Client: The target is a thioesterase domain-containing protein from Novosphingobium malaysiense, and the sequence may be only one domain of it. The binder is a nanobody of 113 residues.
Target sequence: MADKGNNALLGIRYHAHSPEWIELAMPWSEAFVDDPAAGSMATGAIMTLLDNTAGTSIYLQRGGFLPQVTLDLRADYLRPAKPRSTIICRSECFKWNASTALTRGIAYDETPEDPVCHVTATFMLL
Starting nanobody sequence: QVQLQESGGGLVQPGGSLRLSCAASGTTSGINNMGWYRQAPGKERELVASIVMGIFTGYAESVEGRFTISRDNVKNTLYLQMNSLKPEDTAMYYCRDFPSKSWGQGTQVTVSS

Computed backbone of the complex, before any changes:
């Protein structure tokens, strides 16, 4: 399972924000390539980025770092990421109550208008 | 409950400076995700500066390089340093706490020659 230690190994870093969403970026690395001939990053590395970004968007909404657990994360891929591209994930917490939070977002390689995937997630708030 | 009170507005000549303050109360976790908005007469309220996670800042293109957002978490106060003010910066300025979606009552900034 990907965690904060895996973020450091994957090079995940802050990219941008708005009042409601946050973007994290994962630079391309040969170490994360699923198919060397294609040069595209592995789905598992991208899923780690998606999970981290979704979780961070909940901290943005909660106003601080409070405990939470991912219950479900779904990515609907539209296309493979372009070879040797930094992947950026944007996530927003759009619904919450005392015990759960829902996030939605995208991942993209060049522009958010041409996403690589759409992502949704559900978190338990502890 | 989060409550926000802006201060520091006033009348200033073009090229001048002002520092706005936003005192927050009712928060238990500091002021980590906040921003400054402004609204000129007849226009929509627009975001001019924001801070998230307590350290990442963002600015509207129209104020970049002239405005600086900062905070003092001990005093629960958000600041907006506004330099090189232009008549186009004339507006009511509001602070907002993003998690609670609370607004202050605003402070008027008027830049006139």
Where on the target does this nanobody sit, and how far can the answers be trusted?

Consultant: Residues are numbered straight along each chain as shown, not by an antibody scheme. The structures here are computed models, and each verdict on binding is likewise a calculation, drawn from how a structure prediction model rates the interface; nothing is measured.

In the starting model, the nanobody covers a mostly greasy patch of the target with polar spots in it: Tyr14 and His17 on strands, Pro19 and Glu20 in a loop, Tyr59, Leu60 and Gln61 on a helix, and Gly63 and Phe65 in the loop that follows. From CDR1, the side chains of Asn32 and Asn33 hydrogen-bond to the target's backbone at Gly63 and Leu60, and Asn33 also rests against Leu60. From CDR2, Ser50 hydrogen-bonds to His17, Val52 lies against His17 and Leu60, Met53 meets Phe65, and Phe56 covers Tyr14. From CDR3, Arg96 forms a salt bridge with Glu20, Phe98 sits on Pro19, and Pro99 touches Gln61 and Gly63 while its backbone hydrogen-bonds to Gln61. Leu47, in the framework, also leans on Pro19. This design is the first current lead.

Client: Start with CDR1. Predict the outcome of Asn33→Leu on complex formation with the target.

Consultant: Complex formation is predicted to be strongly disfavoured, so the current lead stays as it is. In the lead, the Asn33 side chain both hydrogen-bonds to the backbone of the target's Leu60 and rests against that residue. The model finds no reliable placement for the Leu33 mutant, so there are no new contacts to read. A likely reason is that leucine can offer grease to Leu60 but has no polar group to replace the hydrogen bond.

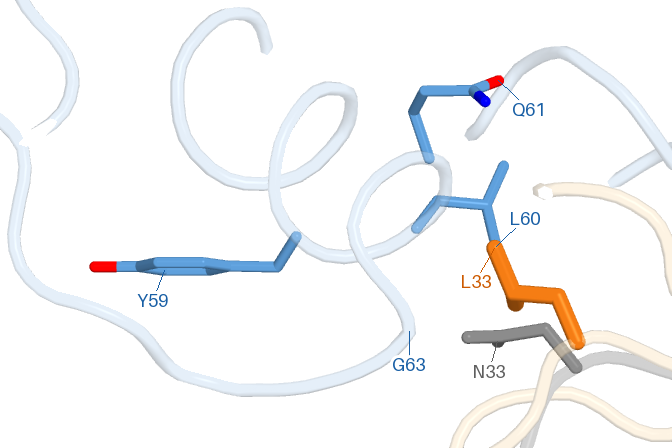
Close-up of Asn33→Leu, with the old side chain in gray, the new one in orange and the target's Tyr59, Leu60, Gln61 and Gly63 in blue; the mutant is laid onto the earlier design's pose. Each close-up shows one of several predicted models, with close polar atoms joined by dashes; the text counts only contacts that most of the models share.

Client: Next, CDR2. Could Phe56→Ile give the binder a tighter hold on the target?

Consultant: No, a much looser hold is predicted, and the current lead is unchanged. Phe56 lies against the target's Tyr14, one aromatic ring beside another. With Ile56 the model no longer settles on a dependable pose. Isoleucine is still hydrophobic, so the loss probably reflects its smaller, non-aromatic side chain rather than any change in polarity.

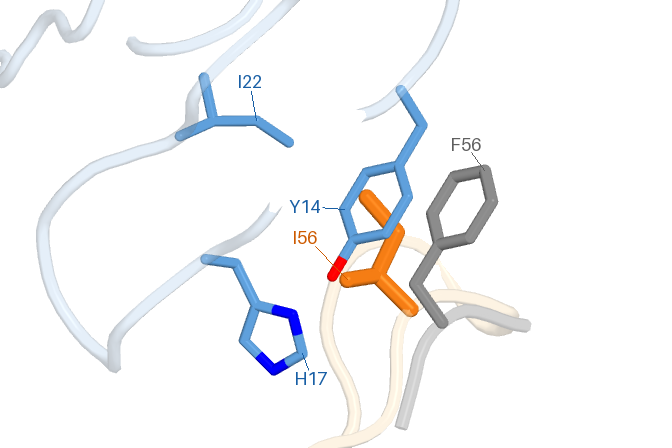
Close-up of Phe56→Ile beside the target's Tyr14, His17 and Ile22, with the mutant laid onto the earlier design's pose.

Client: What does Phe56→Arg do to the binder's affinity for the target?

Consultant: It lowers it sharply, according to the prediction, and the lead keeps Phe56. The contact at stake is again the one with the target's Tyr14, and again the mutant has no trustworthy pose. Arginine is long enough to cover some surface, but it brings a positive charge and no aromatic ring, which probably suits this greasy contact poorly.

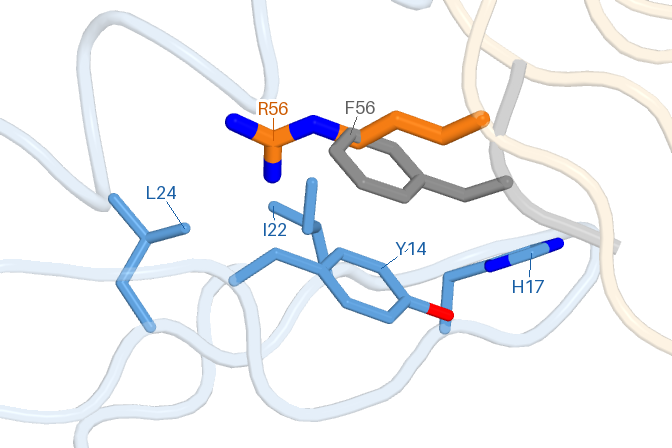
Close-up of Phe56→Arg, with the target's Tyr14, His17, Ile22 and Leu24 drawn.

Client: Now a double mutant, Phe56→Ile in CDR2 with Pro99→Phe in CDR3. Predict the outcome of the pair on complex formation with the target.

Consultant: Complex formation is predicted to be strongly disfavoured, and neither substitution is kept. Phe56 covers the target's Tyr14, while Pro99 touches Gln61 and Gly63 and hydrogen-bonds to Gln61 through its own backbone. The model cannot place the mutant with confidence. Phe56→Ile does comparable damage alone, so this result says little about Phe99, except that it does not rescue the change at 56.

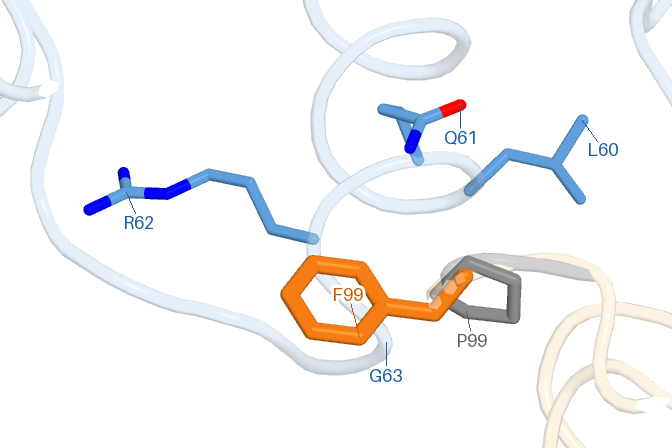
Close-up of Pro99→Phe from the double mutant, near the target's Leu60, Gln61, Arg62 and Gly63, laid onto the earlier design's pose.

Client: Another pair: Asn33→Leu in CDR1 and Phe56→Thr in CDR2. Could they give the binder a tighter hold on the target?

Consultant: No, the predicted hold is much looser, and the current lead stands. Asn33 holds the target's Leu60 by a hydrogen bond and by contact, and Phe56 covers Tyr14; neither interaction can be traced in the mutant, which lacks a reliable pose. Leu33 is already very damaging alone, so the share due to Thr56 is unknown. Threonine is small and polar, though, and would be expected to cover Tyr14 less well than phenylalanine does.

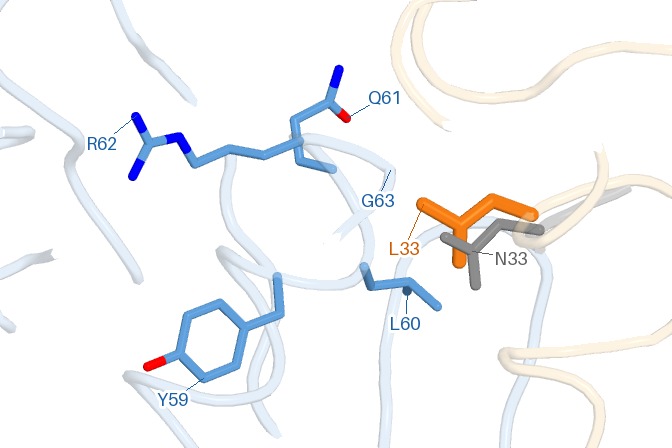
Close-up of Asn33→Leu from the double mutant, with the target's Tyr59, Leu60, Gln61, Arg62 and Gly63 drawn and the mutant laid onto the earlier design's pose.

Client: Staying in CDR2, what does Thr57→Ile do to the binder's affinity for the target?

Consultant: It is predicted to lower it by a wide margin, so Thr57 remains. This residue sits at the rim of the interface and only grazes the target's His17. Once it becomes isoleucine, the model loses its confident placement of the whole complex. So slight a contact does not explain so large a drop, and the cause stays open.

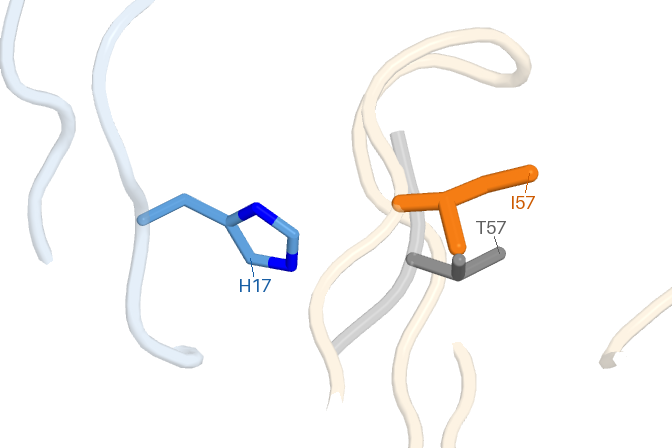
Close-up of Thr57→Ile, with the target's His17 drawn.

Client: And Ser50→Val, also in CDR2? Predict its outcome on complex formation with the target.

Consultant: Complex formation is predicted to be strongly disfavoured, and the lead keeps Ser50. That serine hydrogen-bonds to the target's His17. Valine is only a little larger but has no polar group, so it cannot make that bond, which probably contributes to the loss. No dependable pose remains in which to see what Val50 would do instead.

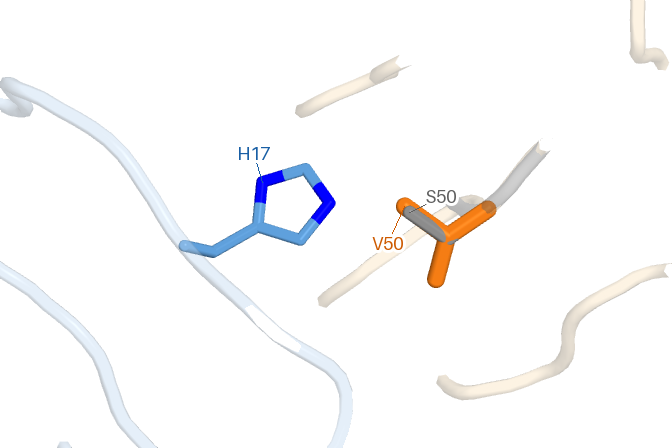
Close-up of Ser50→Val beside the target's His17, with the mutant laid onto the earlier design's pose.

Client: Back to CDR1. Could Ser29→Tyr give the binder a tighter hold on the target?

Consultant: Yes, a tighter hold is predicted, and Tyr29 is carried forward in a new current lead. Ser29 only skims the target's Gly63. Tyr29 lies against Gly63, Gly64 and Leu66, in the loop after the helix, and Met53 in CDR2 now also meets Tyr59. A plausible reading is that the larger aromatic side chain covers a stretch of loop that serine is too small to reach.

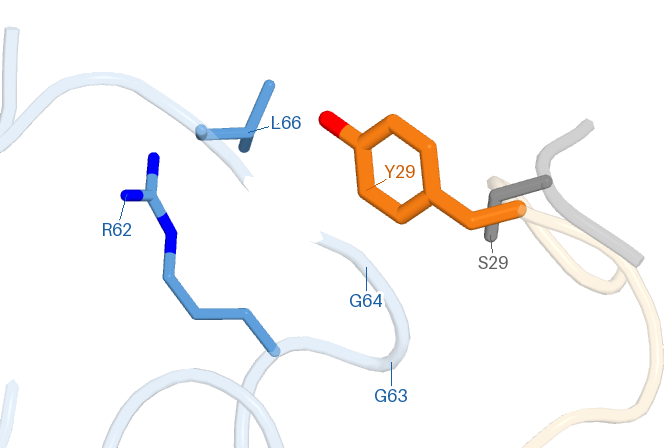
Close-up of Ser29→Tyr, with the target's Arg62, Gly63, Gly64 and Leu66 drawn.

Client: With Tyr29 in place, what does Lys101→Leu in CDR3 do to the binder's affinity for the target?

Consultant: It lowers it greatly, by prediction, and the current lead keeps Lys101. The lysine has only a marginal contact with the target's Gln61, yet the Leu101 mutant loses any confident pose. The substitution swaps a positive charge for a greasy side chain, but the contacts do not show why that should matter so much.

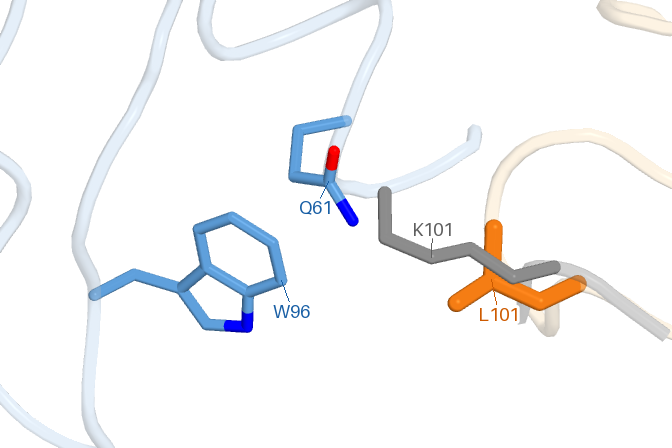
Close-up of Lys101→Leu, with the target's Gln61 and Trp96 drawn.

Client: Return to position 50 in CDR2. Predict the outcome of Ser50→Tyr on complex formation with the target.

Consultant: Complex formation is predicted to be strongly disfavoured, and Ser50 stays. Tyrosine, like serine, carries a hydroxyl, so the ability to hydrogen-bond is not lost outright. Its side chain is far bulkier, however, and probably does not fit where the small serine meets the target's His17. The model gives no reliable pose for the mutant.

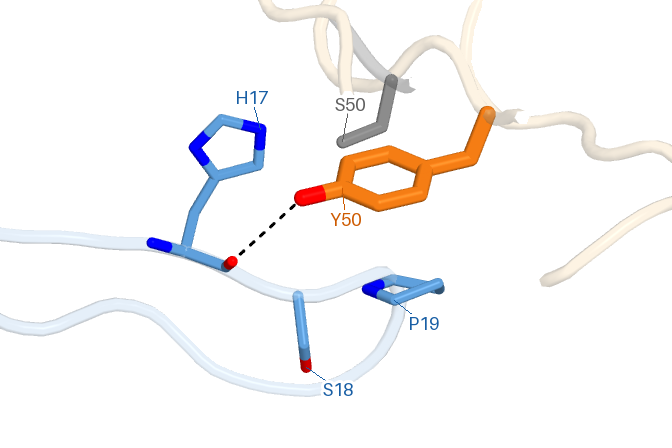
Close-up of Ser50→Tyr, with the target's His17, Ser18 and Pro19 drawn.

Client: Could Asn33→Thr, in CDR1, give the binder a tighter hold on the target?

Consultant: No, a much looser hold is predicted, and the current lead is unchanged. Asn33 hydrogen-bonds to the backbone of the target's Leu60 and rests against its side chain. Threonine keeps a polar group but is shorter and lacks the amide, so it may not manage both jobs. As with Leu33, the mutant has no pose to rely on.

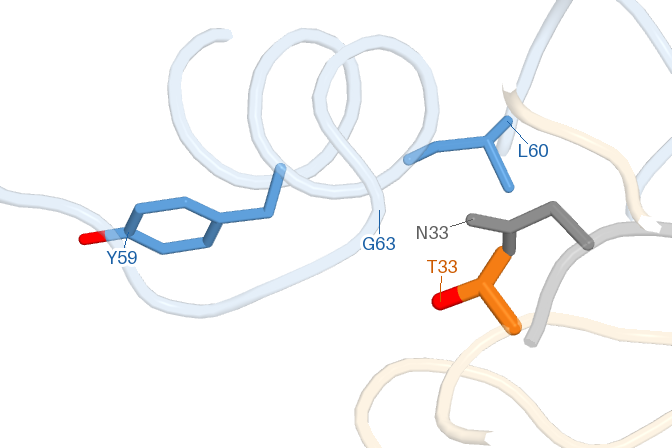
Close-up of Asn33→Thr, with the target's Tyr59, Leu60 and Gly63 drawn.

Client: What does Ser50→Arg in CDR2 do to the binder's affinity for the target?

Consultant: A steep fall is predicted, so the lead still has Ser50. The hydrogen bond to the target's His17 is once more the contact at risk, and the complex again has no convincing placement. Arginine can hydrogen-bond, but it is long and charged, and its size is the likelier problem, as it seems to be with Tyr50.

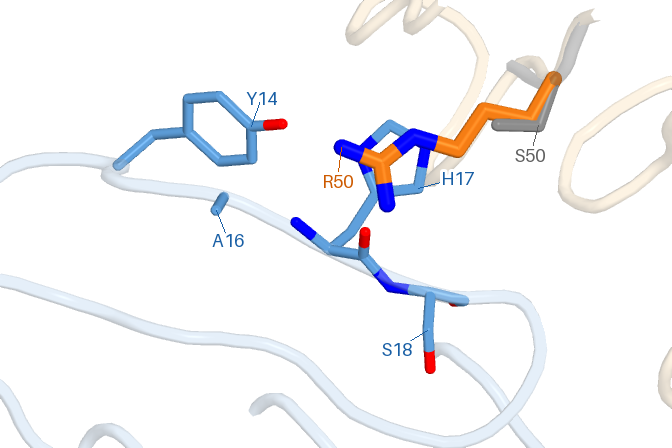
Close-up of Ser50→Arg, with the target's Tyr14, Ala16, His17 and Ser18 drawn and the mutant laid onto the earlier design's pose.

Client: Next is Met53→Phe, in CDR2. Predict its outcome on complex formation with the target.

Consultant: Complex formation is predicted to be favoured, and Phe53 joins Tyr29 in the new current lead. Met53 touches the target's Thr56 and Tyr59; Phe53 reaches Ile22, Thr56, Tyr59, Leu60 and Phe65. The gain has a price, as the Asn32 and Asn33 side chains lose their hydrogen bonds to the backbone of Gly63 and Leu60, and Pro99 loses its contact with Gln61. The aromatic ring's broader contact with a greasy pocket probably outweighs those losses.

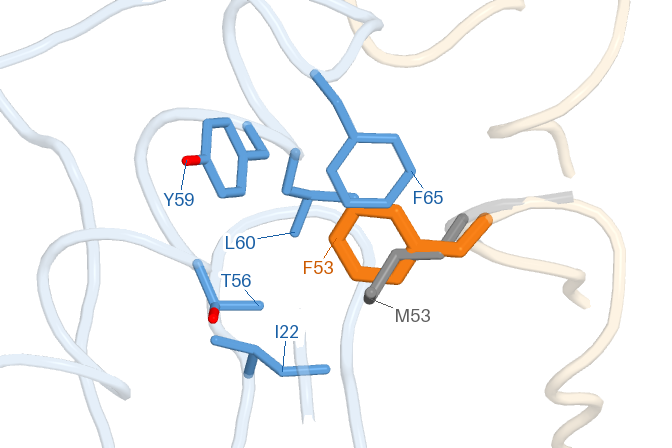
Close-up of Met53→Phe, with the target's Ile22, Thr56, Tyr59, Leu60 and Phe65 drawn.

Client: Could Thr28→Ile, in CDR1, give the binder a tighter hold on the target?

Consultant: No, the predicted hold stays similar, and the current lead keeps Thr28. Neither threonine nor isoleucine makes a lasting contact with the target here. That fits the flat result: a change of polarity matters little where the side chain has no partner.

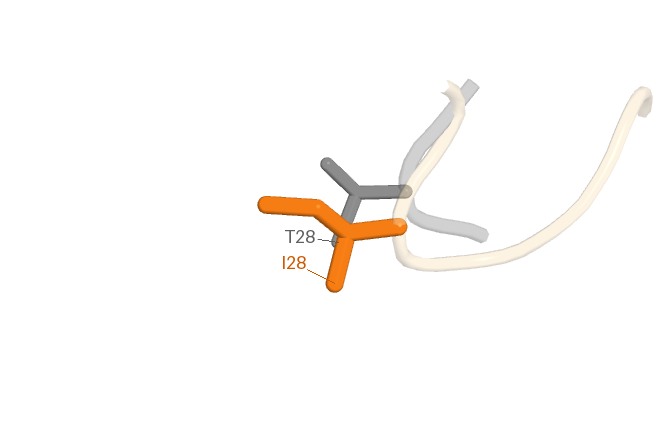
Close-up of Thr28→Ile, with no target residue close enough to be drawn.

Client: In CDR3, what does Phe98→Met do to the binder's affinity for the target?

Consultant: The prediction is a plain drop, though not a collapse, and Phe98 stays. Both side chains rest on the target's Pro19, so the contact survives in kind. What disappears is elsewhere: Phe53 no longer reaches Ile22. Methionine is greasy but has no ring, and it may hold the proline less well.

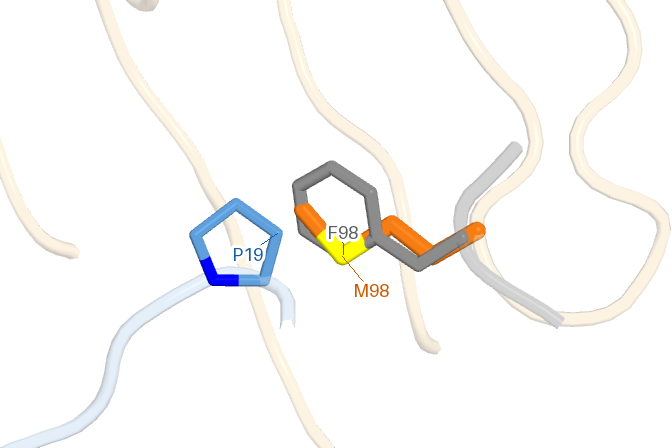
Close-up of Phe98→Met, with the target's Pro19 drawn.

Client: A pair of threonines now, Ser50→Thr in CDR2 and Lys101→Thr in CDR3. Predict their outcome on complex formation with the target.

Consultant: Complex formation is predicted to be strongly disfavoured, and neither threonine is adopted. In the current lead, Ser50 hydrogen-bonds to the target's His17 and Lys101 lies against Trp96. The mutant has no dependable pose, so the fate of both contacts is unknown. Thr50 keeps a hydroxyl but adds bulk, and Thr101 is shorter and uncharged; either could be harmful, and this mutant does not separate them.

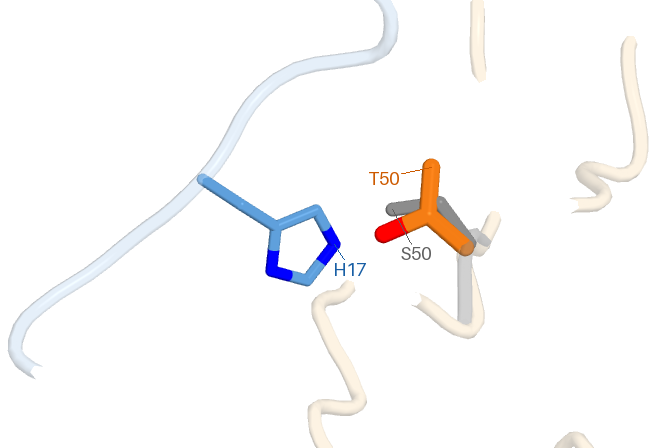
Close-up of Ser50→Thr from the double mutant, beside the target's His17, laid onto the earlier design's pose.

Client: Another pair: Tyr29→Arg in CDR1 with Gly58→Ser in CDR2. Could they give the binder a tighter hold on the target?

Consultant: Yes, a tighter hold is predicted, and both substitutions enter the current lead alongside Phe53. Arg29 keeps the contacts with the target's Gly63 and Leu66 but gives up the one with Gly64. Ser58, like Gly58 before it, comes only marginally near His17. The visible contacts therefore do not explain the gain, and the credit cannot be divided between the two.

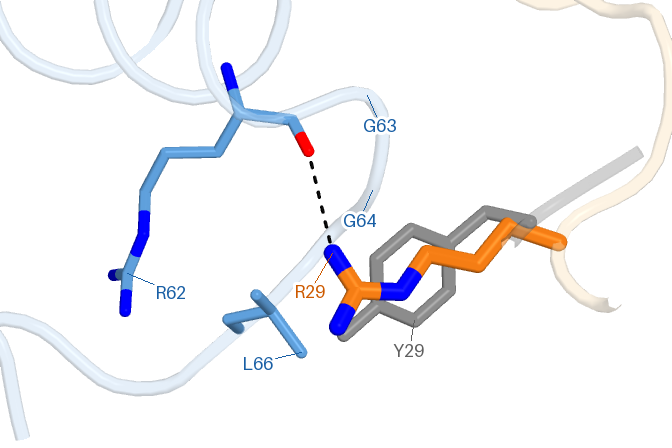
Close-up of Tyr29→Arg from the double mutant, with the target's Arg62, Gly63, Gly64 and Leu66 drawn.

Client: What does Phe53→Ile in CDR2, together with Pro99→Asn in CDR3, do to the binder's affinity for the target?

Consultant: Together they are predicted to lower it plainly, and the current lead keeps Phe53 and Pro99. Ile53 holds on to the target's Phe65 but loses Ile22, Thr56, Tyr59 and Leu60. The Asn99 side chain hydrogen-bonds to the backbone of Leu60 and Gln61, replacing the proline's own backbone bond to Gln61 and its contact with Gly63. Asn32 and Asn33 also regain their hydrogen bonds to the backbone of Gly63 and Leu60. The added polar bonds seemingly do not make up for the lost greasy contact, though the pair leaves each substitution's share unsettled.

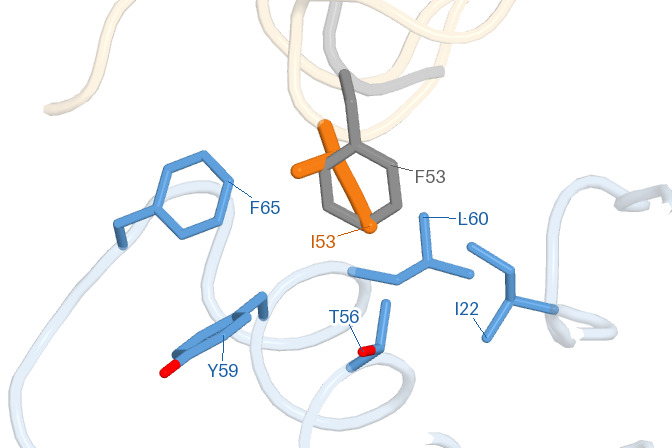
Close-up of Phe53→Ile from the double mutant, with the target's Ile22, Thr56, Tyr59, Leu60 and Phe65 drawn.

Client: Which design stands as the overall best?

Consultant: It is the one carrying Ser29→Arg, Met53→Phe and Gly58→Ser relative to the start. It is predicted to bind far better than the starting nanobody, and its modelled interface is confident, but whether it binds in reality is unknown.
Final nanobody sequence: QVQLQESGGGLVQPGGSLRLSCAASGTTRGINNMGWYRQAPGKERELVASIVFGIFTSYAESVEGRFTISRDNVKNTLYLQMNSLKPEDTAMYYCRDFPSKSWGQGTQVTVSS

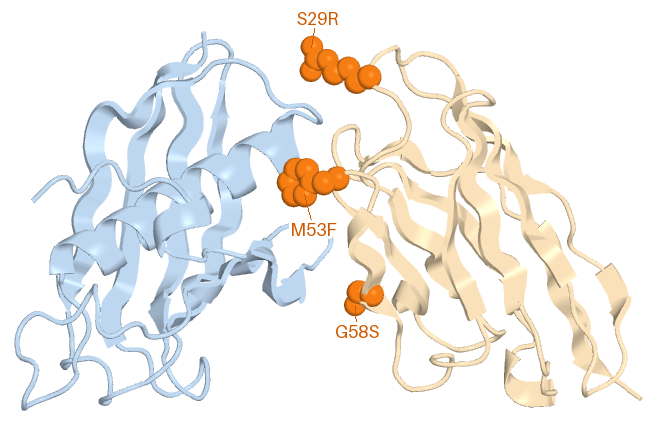
The whole final complex, with the target in pale blue, the binder in pale orange and the side chains that differ from the start as orange spheres.

Client: What, then, does this target want from a binder?

Consultant: The predictions favor a large aromatic side chain at binder position 53, where phenylalanine fills the greasy pocket formed by the target's Ile22, Thr56, Tyr59, Leu60 and Phe65. They also favor phenylalanine at 56, against Tyr14: isoleucine and arginine there are each predicted to be very costly, and threonine fails in company with another harmful change. Phenylalanine at 98, over Pro19, is favored over methionine by a smaller margin.

Position 50 calls for something small and polar beside His17. Valine, tyrosine and arginine all fare far worse there, and threonine does too, though only tested alongside a change at 101. Position 33 favors asparagine over leucine or threonine. Its hydrogen bond to Leu60 is not the whole story, since the best design lacks that bond and keeps only the contact.

At position 29, a side chain long enough to reach Gly63 and Leu66 is favored over serine. Tyrosine earns that by itself; arginine does better still, but only together with Ser58. Proline at 99 looks worth keeping, although both of its replacements were tested with a second change.

The predictions advise against making Thr57 or Lys101 greasy, even though their contacts do not explain why. Position 28 appears indifferent to the one change tried. Leu47 on Pro19 and Val52 on His17 and Leu60 persist into the final model, but no mutant tests them. Overall, the pattern favors broad aromatic contact with the greasy pocket, a small polar residue at His17, and caution about trading greasy contact for extra hydrogen bonds.